Our target is an anti-sigma factor antagonist from Fusobacteriia.

Target sequence: MKVSYSEDKKKKVTIVKIDGEVDVYTSISLKKELNKLLEDNKNRLLINLEKVSYMDSSGLGVLVAMLKKSRKEKGNLKITNLTESIRKIFELTRLNKFFEIFNTEAEGLKSFD

Starting nanobody, numbered sequentially like the target: EVQLQASGGGLVQAGGSLRLSCAASGRTDDINYAAWFRQAPGKEREFVTAIDFVVDSTSYTDSVKGRFTISRDNAKNTVYLEMNSLKPEDTAVYYCATTDEWSADRYSLESFYDYWGQGTQVTVSS

Every structure and outcome here is a computational prediction, with nothing measured experimentally.

## Positions 32 and 102

We begin with two binder substitutions, N to Y at position 32 in CDR1 and W to T at position 102 in CDR3. If I had to sum up the prediction, it'd be much worse. N32 hydrogen-bonds to target K68, while W102 covers target L60, G61, V64, T93 and L95. The variant has no reliable placement. I suspect threonine is too small for that largely hydrophobic patch, but tyrosine may share the blame.

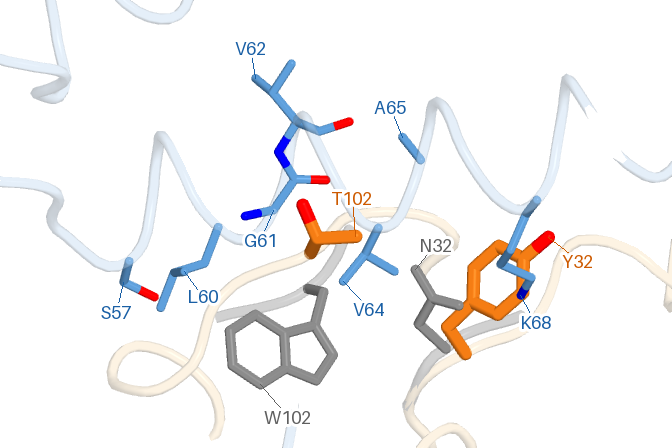
W to T at 102 and N to Y at 32, overlaid on the earlier pose near target L60, V64 and K68, with old side chains gray, new ones orange and target residues blue. Only one of the repeated predictions is pictured each time, with dashes for its possible hydrogen bonds; the discussion ignores those that don't recur across predictions.

## Positions 30 and 105

Next come D to Y at position 30 and D to L at position 105. Against the running best, still our starting design, they are predicted to make a poorer binder. Tyrosine rests against target K72 but gives up aspartate's salt bridge, which is probably the cost. Either residue at 105 only grazes target S57.

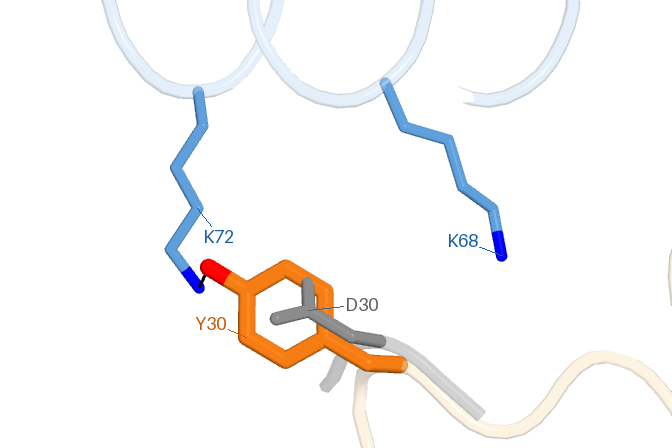
D to Y at 30, beside target K68 and K72.

## Positions 55 and 103

The variant with V to I at position 55 and S to T at position 103 loses predicted affinity. In CDR2, V55 fits against target R94 and L95, whereas isoleucine merely brushes them and their neighbors. Threonine preserves the hydrogen bond to target S57, so I suspect isoleucine's fit.

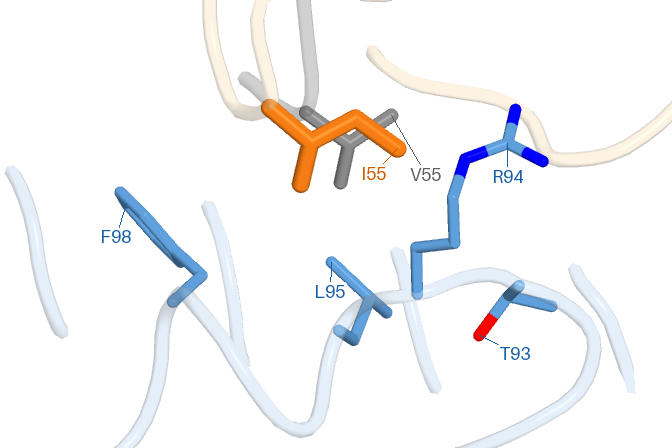
V to I at 55, among target T93, R94, L95 and F98.

## Positions 104 and 105

Now take A to P at position 104 and D to N at position 105. In a word, the prediction is better. The hydrogen bonds from binder S103 and the A104 backbone to target S57 disappear, but proline nestles against target S57 and T93. Its ring may also steady the loop. Position 105 still skims target S57. We carry both forward.

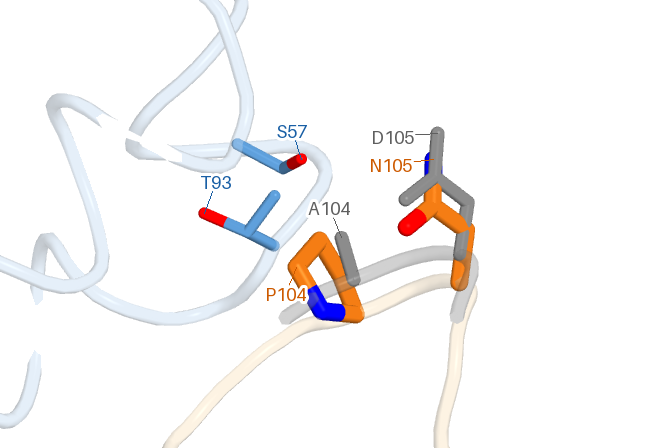
A to P at 104 and D to N at 105, near target S57 and T93.

## Positions 102 and 104

Against the new running best, W to A at position 102 and P to L at position 104 are predicted to leave a far poorer binder. No convincing complex emerges. We have removed the tryptophan from target L60, V64 and L95 and the proline from target S57 and T93, plausibly stripping CDR3 of its grip.

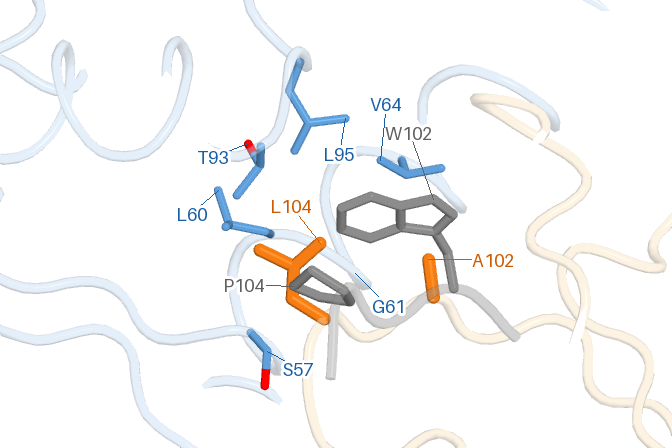
W to A at 102 and P to L at 104, near target S57, L60, V64, T93 and L95.

## Positions 31 and 57

With I to F at position 31 and S to F at position 57, the binder roughly keeps its predicted affinity. The binder's own position 57, in CDR2, now leans on target R94, while 31 still grazes target K68. The added contact brings no evident gain, so we keep neither.

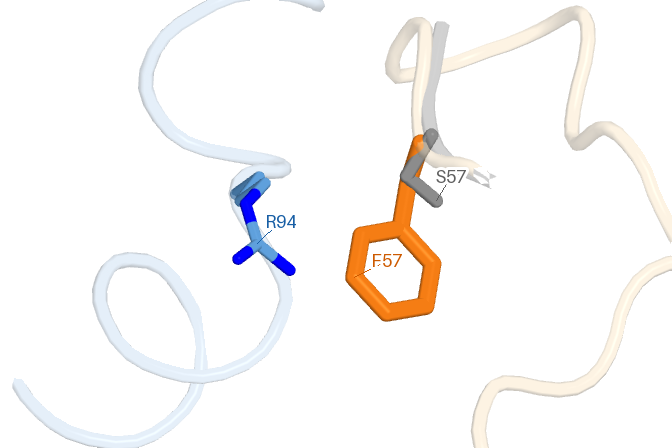
S to F at binder position 57, beside target R94.

## Positions 32 and 109

What about N to S at position 32 and L to R at position 109? My one-word summary of the prediction is better. Serine keeps the hydrogen bond to target K68 with a shorter side chain, and neither residue at 109 touches the target consistently. The contacts don't explain this gain. Both join the running best.

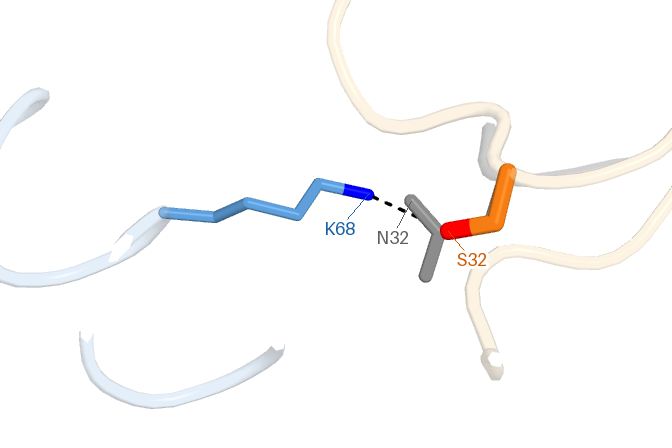
N to S at 32, beside target K68.

## Positions 54 and 57

V to K at position 54 and S to R at position 57 are expected to make a much poorer binder than the running best. The variant cannot be placed with confidence. Lysine brings charge where valine meets hydrophobic target V64 and F98, and arginine may repel target R94. Either could be responsible.

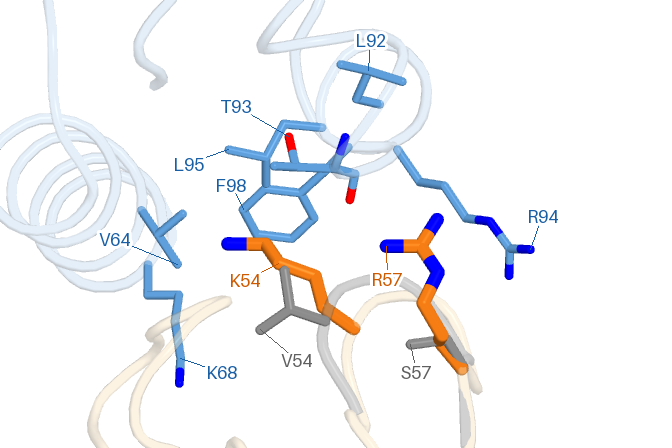
V to K at 54 and S to R at 57, overlaid on the earlier pose near target V64, R94 and F98.

## Positions 57 and 105

The variant with S to T at position 57 and N to D at position 105 gains predicted affinity. Threonine, with its extra methyl group, settles against target R94, and the restored aspartate now hydrogen-bonds to target S57. Two glancing contacts become firmer, and either may help. We keep both.

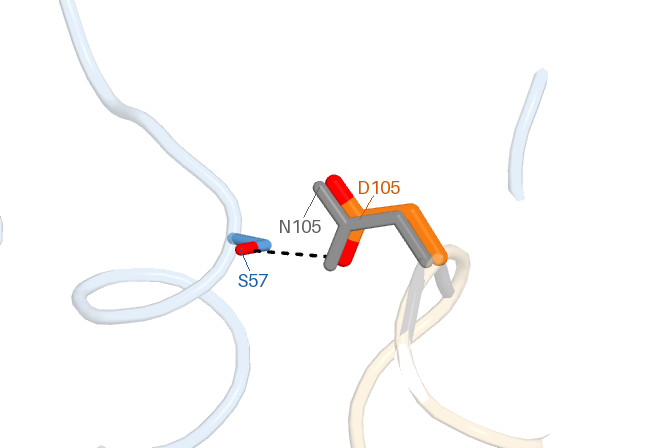
N to D at 105, beside target S57.

## Positions 31 and 32

Now we have I to V at position 31 and S to R at position 32. I'd sum up this prediction as far worse. No dependable pose remains. I31 only brushes target K68, so my suspicion falls on replacing serine, that lysine's small hydrogen-bonding partner, with a long, positive side chain.

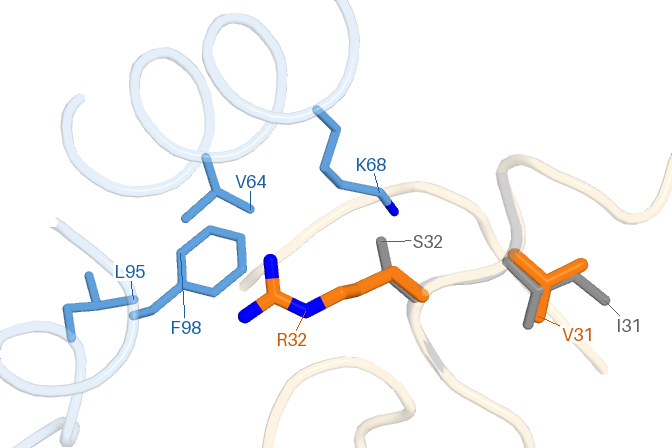
S to R at 32 and I to V at 31, overlaid on the earlier pose near target V64 and K68.

## Positions 30 and 32

Compared with the running best, D to S at position 30 and S to P at position 32 are predicted to weaken binding greatly. Position 30 retains its backbone hydrogen bond to target K68 but loses the salt bridge to target K72. Proline, lacking a hydroxyl, drops position 32's bond to target K68. Both losses probably matter.

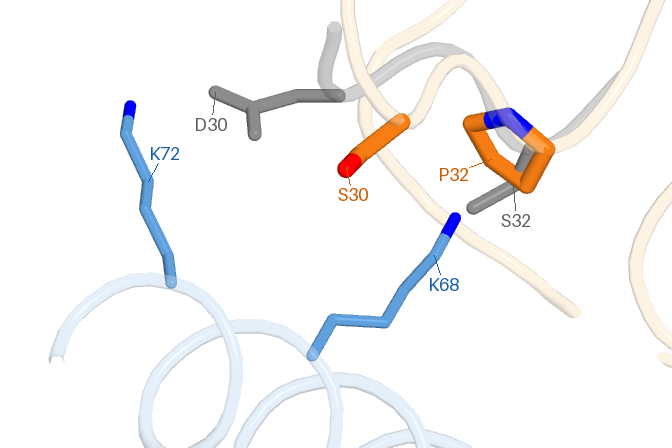
D to S at 30 and S to P at 32, near target K68 and K72.

## Positions 30 and 103

With D to I at position 30 and S to D at position 103, modelled affinity falls. Again the backbone bond to target K68 survives while the salt bridge goes. Binder D103 gains a hydrogen bond to target S57, but binder P104 loses its packing against target T93. The new bond apparently cannot cover the losses.

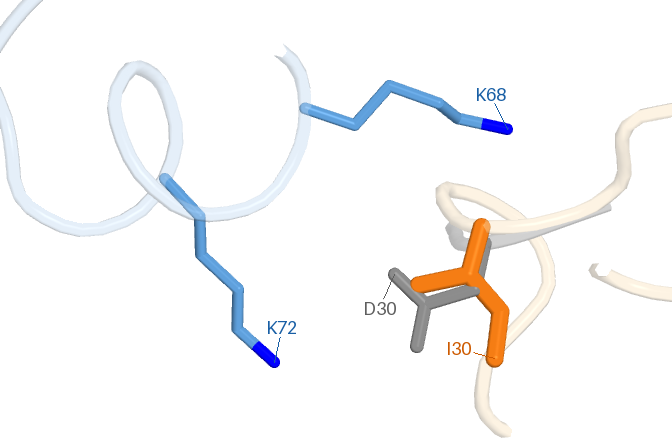
D to I at 30, beside target K68 and K72.

## Positions 32 and 54

Consider S to G at position 32 and V to S at position 54. The computed verdict, in short, is much worse. The binder's placement becomes uncertain. Glycine removes the hydroxyl that bonds to target K68, and small, polar serine is probably a poor partner for target V64 and F98.

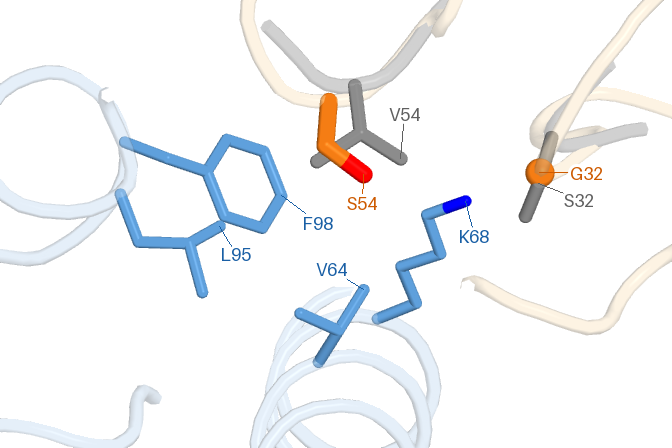
V to S at 54 and S to G at 32, near target V64, K68 and F98.

## Positions 54 and 104

V to I at position 54 and P to A at position 104 are predicted to leave a poorer binder than the running best. Isoleucine still meets target V64 and F98. Binder A104 and S103 recover their hydrogen bonds to target S57, and binder D100 gains a backbone bond to target K68. Proline's packing may be worth more than those bonds, or isoleucine may fit less well.

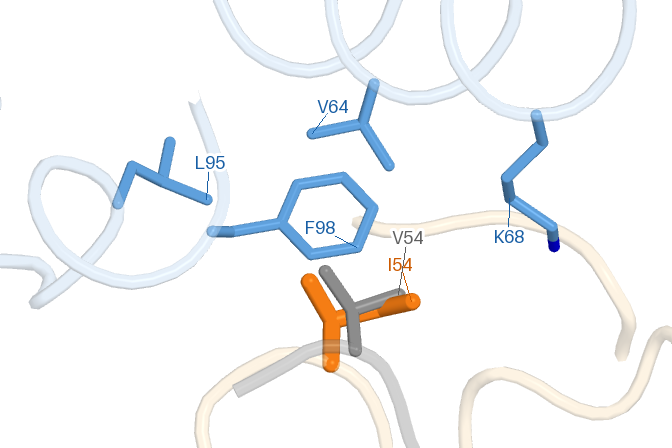
V to I at 54, beside target V64 and F98.

## Positions 27 and 31

The variant with R to S at position 27 and I to L at position 31 holds about the same predicted affinity. Serine removes a positive charge near target K72, and leucine grazes target K68 as isoleucine does. That repulsion seems to cost little. The running best stays.

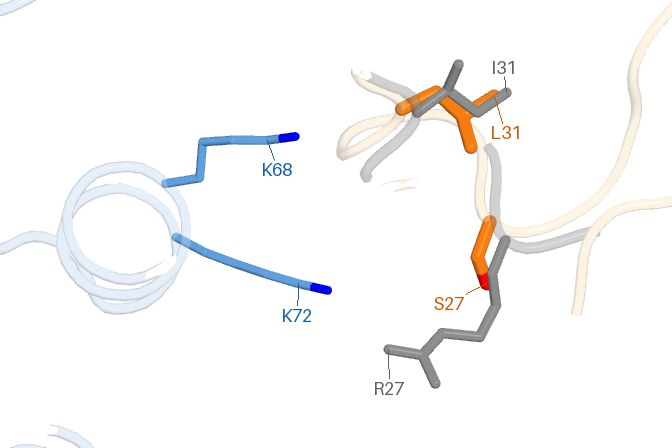
I to L at 31 and R to S at 27, near target K68 and K72.

## Positions 55 and 57

Here are V to W at position 55 and T to R at position 57. Put briefly, the prediction is far worse. The variant finds no trustworthy binding arrangement. Tryptophan may be too bulky for valine's place against target R94 and L95, while arginine again brings like charge toward target R94.

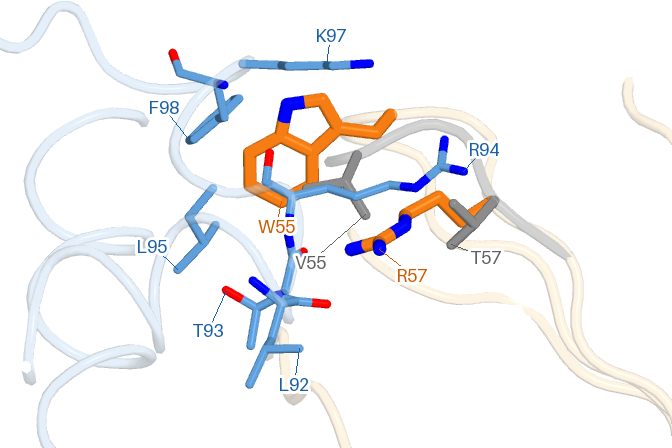
V to W at 55 and T to R at 57, overlaid on the earlier pose near target R94 and L95.

## Positions 104 and 105 again

Against the running best, P to V at position 104 and D to N at position 105 are expected to give a much weaker binder. Valine holds on to target T93 but not target S57, while asparagine keeps the hydrogen bond to that serine. This points toward the loss of proline's shape or rigidity, though the lost charge could contribute.

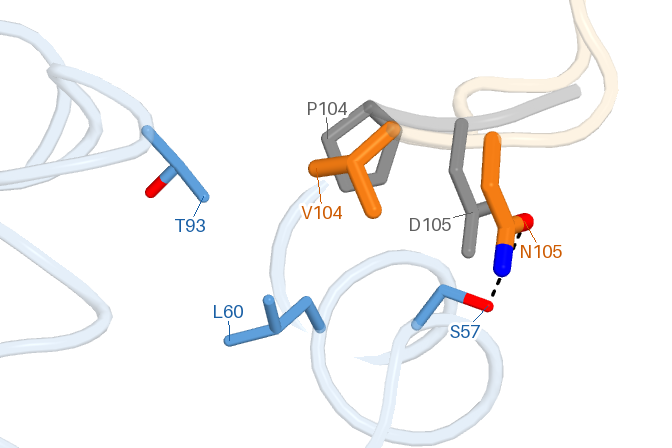
P to V at 104 and D to N at 105, near target S57, L60 and T93.

## What this target wants

Our overall best is predicted to bind far better than the start. It carries N to S at position 32, S to T at position 57, A to P at position 104 and L to R at position 109.

Its sequence: EVQLQASGGGLVQAGGSLRLSCAASGRTDDISYAAWFRQAPGKEREFVTAIDFVVDTTSYTDSVKGRFTISRDNAKNTVYLEMNSLKPEDTAVYYCATTDEWSPDRYSRESFYDYWGQGTQVTVSS

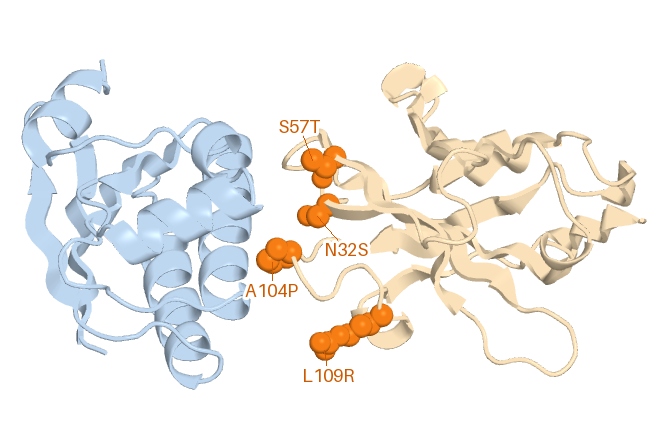
The final complex, with the target pale blue, the binder pale orange and side chains that differ from the start as orange spheres.

The predictions favor a hydrophobic center: binder W102 against target L60, V64, T93 and L95, with compact valines at 54, facing target V64 and F98, and 55, facing target R94 and L95. Around it, they favor an acid at 30 for target K72, a small hydrogen-bonding residue at 32 for target K68, threonine at 57 for target R94, proline at 104 for target S57 and T93, and aspartate at 105 for target S57. Binder R109 has no clear interface role.

Because the substitutions come in pairs, these individual preferences are inferences. Still, the predictions argue against shrinking 102, losing the acid at 30 or the proline at 104, enlarging 32 or 55, making 54 polar, or putting arginine at 57.